The target is the CRISPR-associated endoribonuclease Cas2 from Alphaproteobacteria.

Target sequence: MAYFVVSYDLQDEKDYPELWEEMDRLKAVKCLLSMYLVELNSTAKDVREHLSSYIDQDDRLMVIEFSKKPSYQKALAGTNNWVNPRFN

Starting antibody Fv: VH: QVQLQQSGAELVKPGASVKLSCTPSGFTFTKFDVQWVKQRPEQGLEWIGRIIPSNGNIKYDPKFQGKATITADTSSNTAYLQLSSLTSEDTAVYYCASEDATDLDKPGPDYWGQGTTVTVSS VL: DIEMTQSPSSLGVSVGEKVTMSCKSSQNHNKNKNRNKYLAWYQQKPGQSPKLLIYWASKRASGVPDRFTGTGSGTDFTLTISSVKAEDLAVYYCQQYYFGPLTFGAGTKLELK

Predicted starting complex, target first:
Amino acid sequence: MAYFVVSYDLQDEKDYPELWEEMDRLKAVKCLLSMYLVELNSTAKDVREHLSSYIDQDDRLMVIEFSKKPSYQKALAGTNNWVNPRFN
Amino acid sequence: QVQLQQSGAELVKPGASVKLSCTPSGFTFTKFDVQWVKQRPEQGLEWIGRIIPSNGNIKYDPKFQGKATITADTSSNTAYLQLSSLTSEDTAVYYCASEDATDLDKPGPDYWGQGTTVTVSS
Amino acid sequence: DIEMTQSPSSLGVSVGEKVTMSCKSSQNHNKNKNRNKYLAWYQQKPGQSPKLLIYWASKRASGVPDRFTGTGSGTDFTLTISSVKAEDLAVYYCQQYYFGPLTFGAGTKLELK
Repeated sequence: MAYFVVSYDLQDEKDYPELWEEMDRLKAVKCLLSMYLVELNSTAKDVREHLSSYIDQDDRLMVIEFSKKPSYQKALAGTNNWVNPRFN
Repeated sequence: QVQLQQSGAELVKPGASVKLSCTPSGFTFTKFDVQWVKQRPEQGLEWIGRIIPSNGNIKYDPKFQGKATITADTSSNTAYLQLSSLTSEDTAVYYCASEDATDLDKPGPDYWGQGTTVTVSS
Repeated sequence: DIEMTQSPSSLGVSVGEKVTMSCKSSQNHNKNKNRNKYLAWYQQKPGQSPKLLIYWASKRASGVPDRFTGTGSGTDFTLTISSVKAEDLAVYYCQQYYFGPLTFGAGTKLELK
């Protein structure tokens, strides 16, 4: 299992319900307005390719694998519940 | 080996409710999704809904809203489908199906229970 | 909701024949090329639970014989059995699992002539 940050730039006037449903299935947590944290048995490349199928060609996507506890301030609800069990 | 064990056949009267169970074995219950599928006699498959036991998220087909209630109990390692206000239209075989949900690349294989027959008669 | 239309509803074949059946999704999936691949095929023999044959439109599930091939893109998908065996008599269902209610087609019944 590995941890990933998923960050994106999406078109404000478009709807992405498929992406949000997929993030729920993957048990990702939205930690900032355009950022998710997720734990998967995968690689950053495969995560990016998978998620690219849920966005349009002009959307931007970055996936970063990480192994150390992230430092954050005023993250969205659920972030502590995702981070704390994984980094105690 | 993954196995899905479903509860036994039900003979019920119109207007009653019934609660069906699906108990997987061979892996951790909270690491897979459970789907429920209806099949009327000599008819096709109808997707009812699914639950993600690890976070409790549920999705229904709109035509089963108010008819079906899907739950899971992680302490008993069991998923449930409750059908309310039964009519003859609810006479069917009900399947649970699942896949291990911990892997990005593998939305299958799809494991199926043996089915539970519900017969609604007066 | 994404609707799935299968054709034909039934098909008579002889052992050894090549069989092709069709599954078409409605227009509400679009705009991303990879979205078209979230399609599965199932085999259901009389008195049995459905069995997964194909996922991601073209990937065979574990233990599925090479004679089963899924193809397609966009809204049009096919399941091909290259040389039918008697054990292949079943109803075949497609399912989209991309988004929303994960809808099934009505099925194609494969029968011996």

All structures here are computed, and the effect of each replacement is inferred from how a prediction model scores the interface, not from measurement.

The first candidate combines H:I52→P, H:N55→S, H:L104→W and L:Y38→W (H: and L: mark the heavy and light chains, each numbered sequentially; target residues have no prefix). It is inferior by the score to the starting design, which remains the parent, the best design so far. In the parent, H:I52 rests against K27 and H:L104 lies among L26, L40, D46 and H50, while H:N55 and L:Y38 only graze the target. The candidate cannot be placed reliably. Tryptophan may be too bulky for the leucine's site, but any of the four replacements could be responsible.

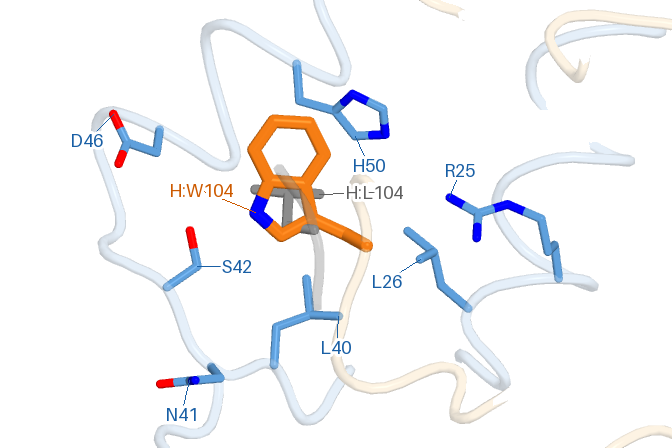
H:L104→W among R25, L26, L40, D46 and H50, with the old side chain gray, the new one orange and target residues blue. Here and below, any dashes link polar atoms that lie close in one sampled model; the text goes by what most predictions agree on, which may be fewer bonds.

H:L104→S, made alone, is disfavored by the calculation. The leucine reaches from CDR-H3 into a site where two target helices meet the strand bearing L40, and with serine no dependable binding mode emerges. A small hydroxyl side chain probably cannot cover the nonpolar surface of L26 and L40.

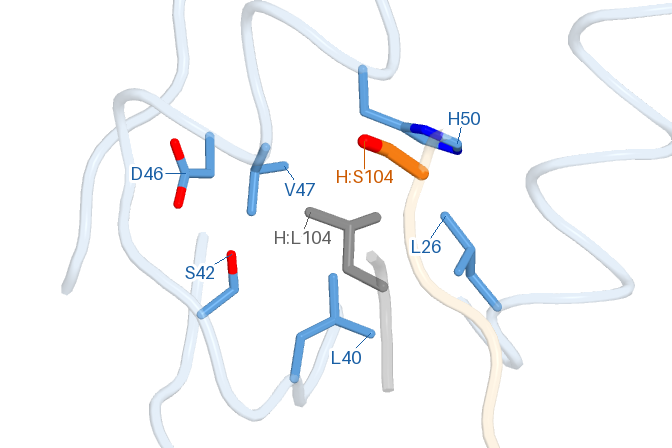
H:L104→S laid onto the parent's pose, near L26, L40, D46 and H50.

Together, H:K31→R and L:N34→R are predicted to stabilize the complex. H:K31 has no steady partner, whereas the arginine lies against E39. L:N34 merely brushes S53, whereas its successor packs against both H50 and S53. Elsewhere, L:Y38 gains a hydrogen bond to E22, and it and H:P107 settle against R25. Arginine's reach and broad guanidinium group may suit both sites, though their contributions cannot be separated here. Both pass into the new parent.

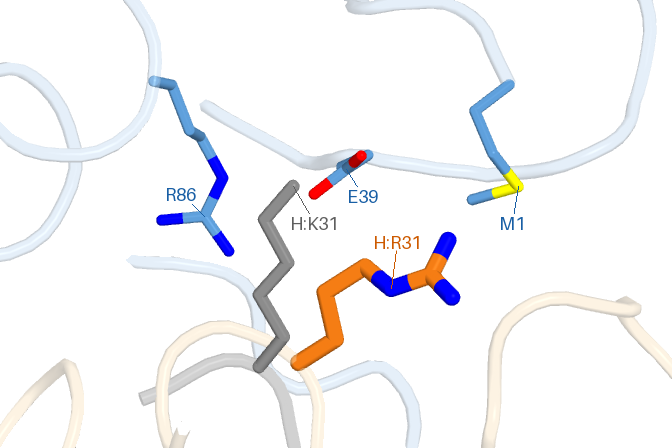
H:K31→R near M1, E39 and R86, with the old binder laid onto the new pose.

With H:L104→P, the next candidate is inferior by the score. Proline preserves the backbone hydrogen bond to R25 and the packing with L26, L40 and H50, but lacks the contact with D46. H:E99 gains a salt bridge to R25, while H:T30 and H:N55 lose hydrogen bonds. The compact ring plausibly fills the site less fully than leucine, which is retained.

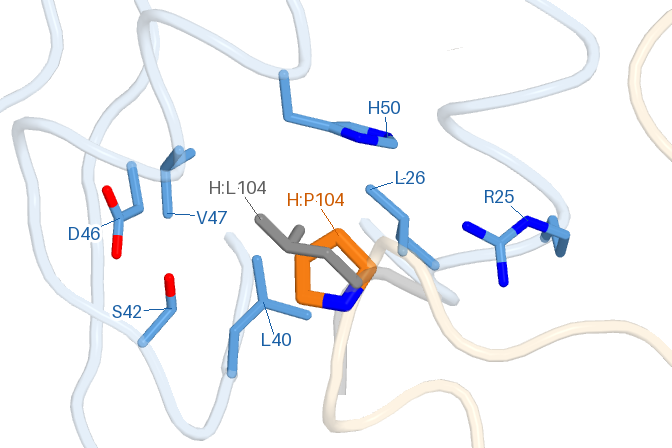
H:L104→P with R25, L26, L40, D46 and H50.

H:D33→A is favored by the calculation and is carried forward. The aspartate in CDR-H1 packs against K27, which alanine hardly reaches, so the local contacts do not explain the gain. The benefit may be indirect: H:R50 now bonds to the backbone of D24, H:T102 meets L40 and H:T30 packs against R86, although H:N55 and H:P107 each give up a contact.

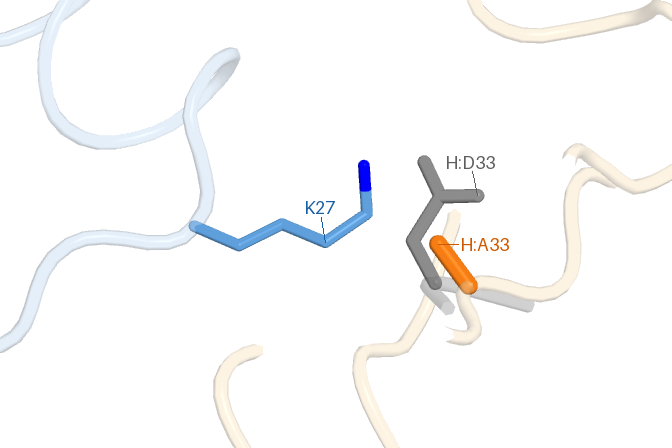
H:D33→A beside K27.

The single replacement L:F99→Y is predicted to destabilize the complex. The CDR-L3 phenylalanine lies across P17, E18 and E21 on one helix, but tyrosine makes no lasting contact. On the heavy chain, contacts with R86 and M1 also disappear. Since the residues differ only by a hydroxyl, this surface seems to accommodate a plain ring better than one with a polar tip. The parent keeps phenylalanine.

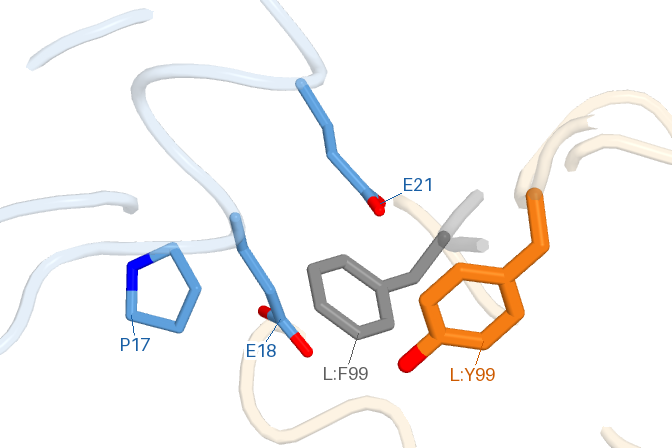
L:F99→Y with P17, E18 and E21.

A candidate bearing H:R31→K, H:N57→K, H:L104→P and L:N30→L is far inferior by the score. In the parent, H:R31 packs against M1 and forms a salt bridge with E39, H:L104 occupies the site by L40, L:N30 touches E18 and H:N57 skims D24. The candidate has no trustworthy pose. Proline is already unfavorable alone, and giving up the arginine may compound the loss, but the other replacements cannot be excluded.

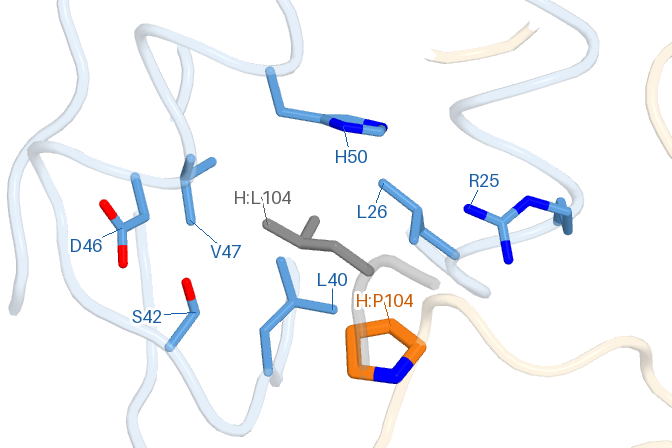
H:L104→P superimposed on the parent's pose, among R25, L26, L40, D46 and H50.

The set H:R31→G, H:R50→W, L:Y38→H and L:F99→Y is strongly disfavored by the calculation. Each replaced residue has a role in the parent: H:R31 pairs with E39, H:R50 bonds to the D24 backbone, L:Y38 hydrogen-bonds to E22, H50 and Y54, and L:F99 covers P17, E18 and E21. The new arrangement is too uncertain to interpret. Disturbing both chains at once probably removes too much support, and the parent stands.

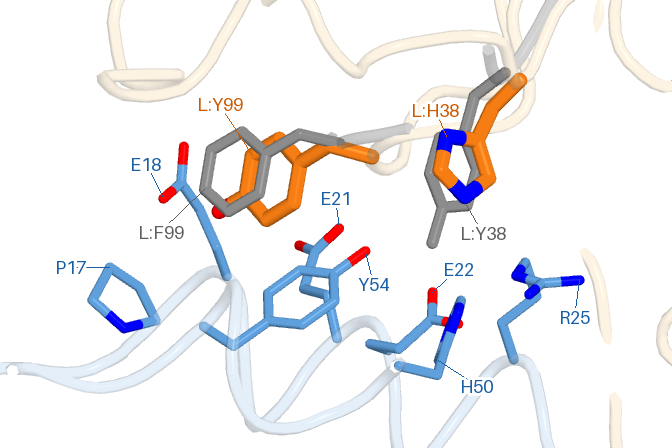
L:Y38→H and L:F99→Y on the parent's pose, with P17, E18, E21, E22, R25, H50 and Y54.

Pairing L:R34→N with L:Y97→S is predicted to destabilize the complex greatly. The arginine hydrogen-bonds to H50 and packs against H50 and S53, while asparagine keeps only a glancing touch on S53. Serine loses the tyrosine's faint contact with R25. The binder shifts, gaining some contacts through CDR-H3 and L:Y38 but parting H:T30 from P85 and R86. The result fits a need for reach at L:34, although the missing aromatic ring may also matter.

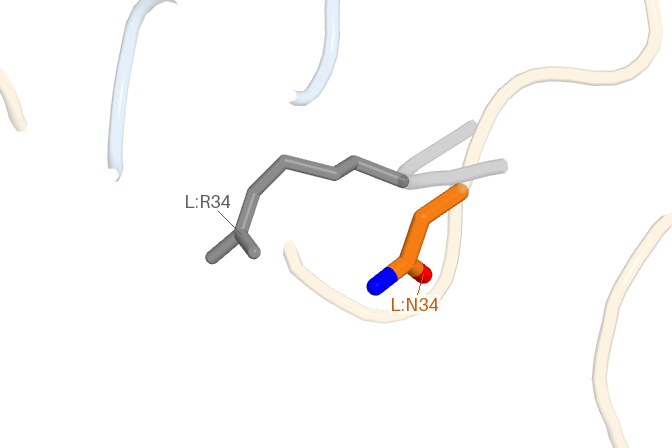
L:R34→N with the old binder laid onto the new pose and no target residue near enough to draw.

When L:R34→F accompanies L:F99→L, the candidate is inferior by a wide margin in the score. Phenylalanine at L:34 still lies against H50 and S53 but cannot supply the hydrogen bond to H50. Leucine at L:99 leaves P17 and E18 and scarcely meets E21. Several heavy-chain contacts lapse as well. Either the lost bond or the lost packing could account for the decline.

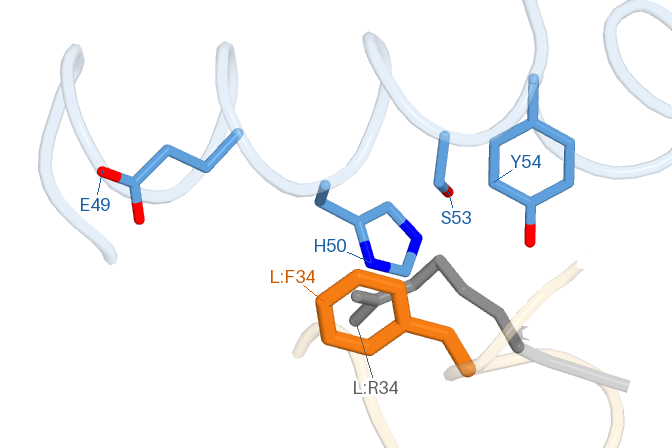
L:R34→F beside E49, H50, S53 and Y54.

The calculation, given L:G100→N, disfavors it. Glycine makes marginal contact with E21, and asparagine makes equally marginal contact with D24, while heavy-chain contacts with R86, M1 and the D24 backbone are lost. The local contacts say little about why. Glycine may permit a CDR-L3 shape or a close approach that a side chain disturbs, and it stays in the parent.

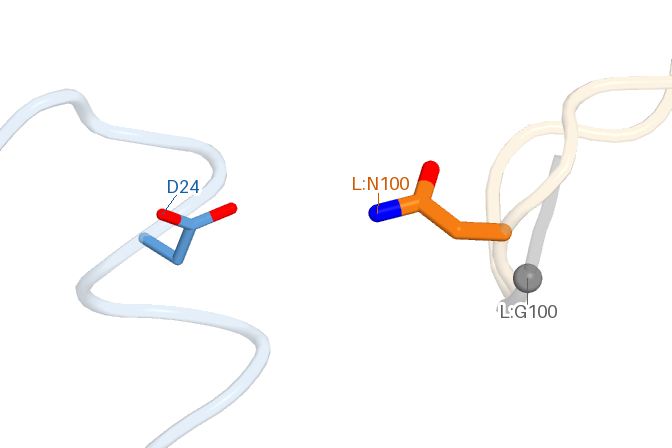
L:G100→N near D24, with the old binder overlaid on the new pose.

The combination of H:T30→Y, H:F32→Y, H:A33→D and H:L104→I is superior by the score and becomes the parent. H:Y30 keeps the packing against P85 and R86 without threonine's backbone hydrogen bond. H:Y32 just reaches K27, where phenylalanine has no steady contact, and the restored H:D33 packs against that lysine again. H:I104 retains L40, H50 and the backbone bond to R25, exchanging L26 and D46 for V47.

Isoleucine's branching may suit this largely nonpolar site, but no single replacement can be credited. Since alanine at H:33 is favored over aspartate in the earlier setting, the returning aspartate either works differently among new neighbors or has its cost outweighed.

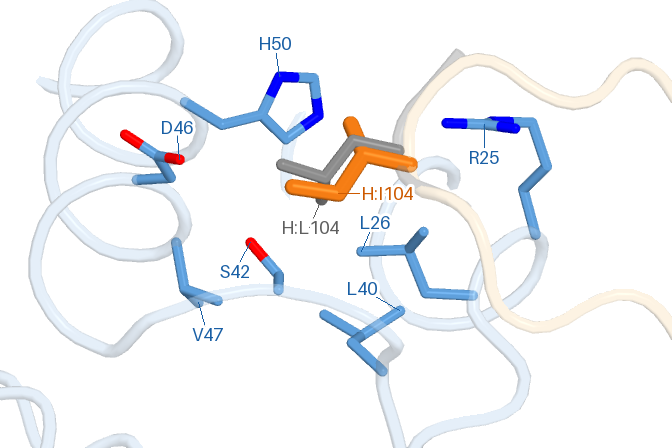
H:L104→I among R25, L26, L40, D46, V47 and H50.

Introducing H:R50→A, H:D103→E, L:N32→R and L:Y98→F is predicted to destabilize the complex. L:R32 trades asparagine's hydrogen bond and packing at S53 for a salt bridge with D56. L:F98 still lies against E18 and Y54 but, lacking a hydroxyl, loses the hydrogen bond to E18. H:E103 keeps its bond to N41 and adds packing there, and H:A50 drops a slight contact with D24. The new salt bridges, including one between H:D33 and K27, apparently fail to repay the losses, perhaps because exposed charges are already well solvated.

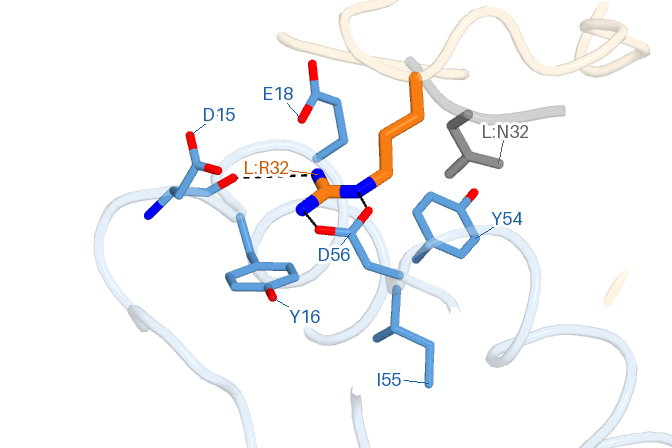
L:N32→R near E18, Y54 and D56, with the old binder laid onto the new pose.

On its own, L:Y38→R is heavily disfavored by the calculation. The tyrosine spans two helices, hydrogen-bonding to E22, H50 and Y54 while packing against E22 and R25. Arginine forms a salt bridge with E22 and keeps the bond to Y54, but loses the packing and the H50 bond and brings a positive charge close to R25. H:E99 also switches from K27 to R25. Repulsion and the absent ring likely outweigh the new ion pair.

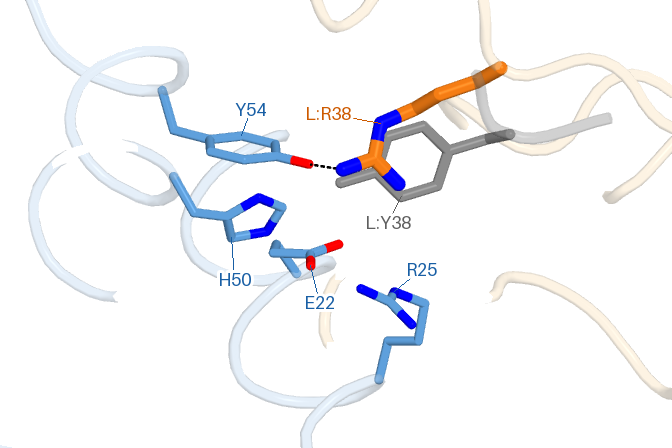
L:Y38→R with E22, R25, H50 and Y54.

L:F99→L, now made in isolation, leaves the candidate far inferior by the score. Of the phenylalanine's partners P17, E18 and E21, leucine holds only E18, and a new salt bridge from H:K59 to D24 does not compensate. Taken with the tyrosine result, this suggests that neither hydrophobicity nor aromaticity suffices alone, and that the site prefers a flat, wholly nonpolar ring.

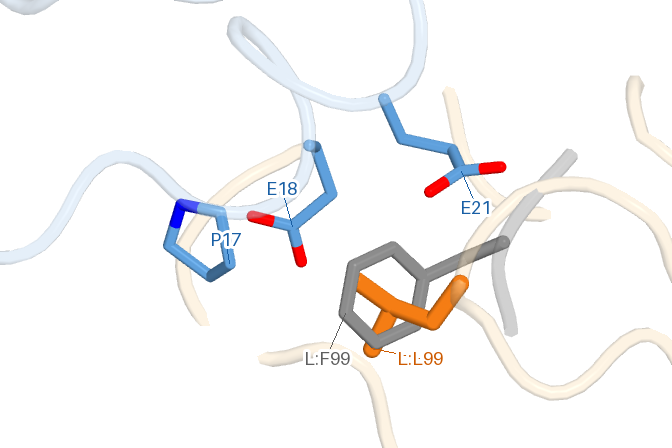
L:F99→L with P17, E18 and E21.

A candidate with H:R31→E, H:S54→G, H:N57→L and L:Y38→F is predicted to destabilize the complex severely. In the parent, H:S54 and H:N57 only skim N81 and D24, whereas H:R31 pairs with E39 and L:Y38 bonds to E22, H50 and Y54. No convincing pose is found for the candidate. Glutamate would face a like charge at E39, and phenylalanine lacks the hydrogen-bonding hydroxyl, so these are the likelier causes, though neither is tested alone.

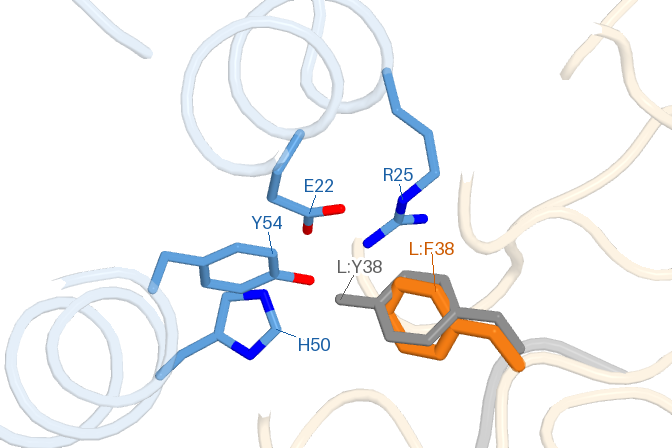
L:Y38→F placed on the parent's pose, with E22, R25, H50 and Y54.

The best design overall is the twelfth candidate, which is far superior to the start by the score and has a confidently predicted interface. It carries H:T30→Y, H:K31→R, H:F32→Y, H:L104→I and L:N34→R, with H:33 back at its original aspartate.

Final sequence: VH: QVQLQQSGAELVKPGASVKLSCTPSGFTFYRYDVQWVKQRPEQGLEWIGRIIPSNGNIKYDPKFQGKATITADTSSNTAYLQLSSLTSEDTAVYYCASEDATDIDKPGPDYWGQGTTVTVSS VL: DIEMTQSPSSLGVSVGEKVTMSCKSSQNHNKNKRRNKYLAWYQQKPGQSPKLLIYWASKRASGVPDRFTGTGSGTDFTLTISSVKAEDLAVYYCQQYYFGPLTFGAGTKLELK

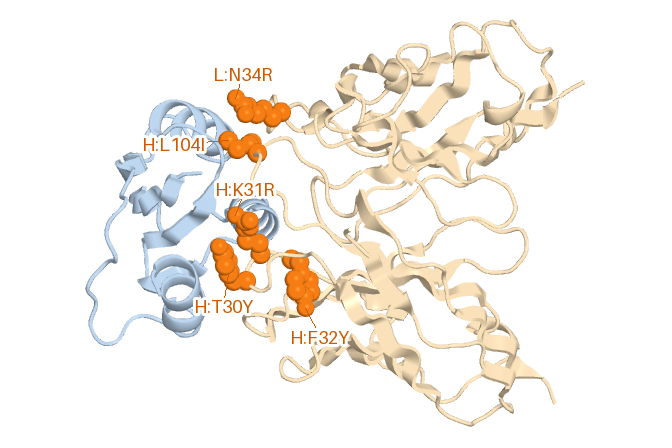
The whole final complex, with the target pale blue, the binder pale orange and side chains that differ from the start as orange spheres.

Against this target, the predictions favor a branched aliphatic residue, leucine or isoleucine, at H:104 beside L40 and H50. They favor phenylalanine at L:99 across P17, E18 and E21, and tyrosine at L:38, packing against R25 and bonding to E22, H50 and Y54. Arginines at H:31, facing E39, and at L:34, facing H50 and S53, appear to extend this core, though the evidence comes from combined replacements. Glycine is preferred to asparagine at L:100. The best model also keeps hydrogen bonds from L:N32 to S53 and from L:Y98 to E18, and salt bridges from H:E99 to K27 and from H:K59 to E21.

The predictions argue against serine or proline at H:104, leucine or tyrosine at L:99, and a positive charge at L:38 next to R25. They also caution against trading established packing and hydrogen bonds for a new salt bridge, which by itself is a poor guide to predicted affinity on this surface.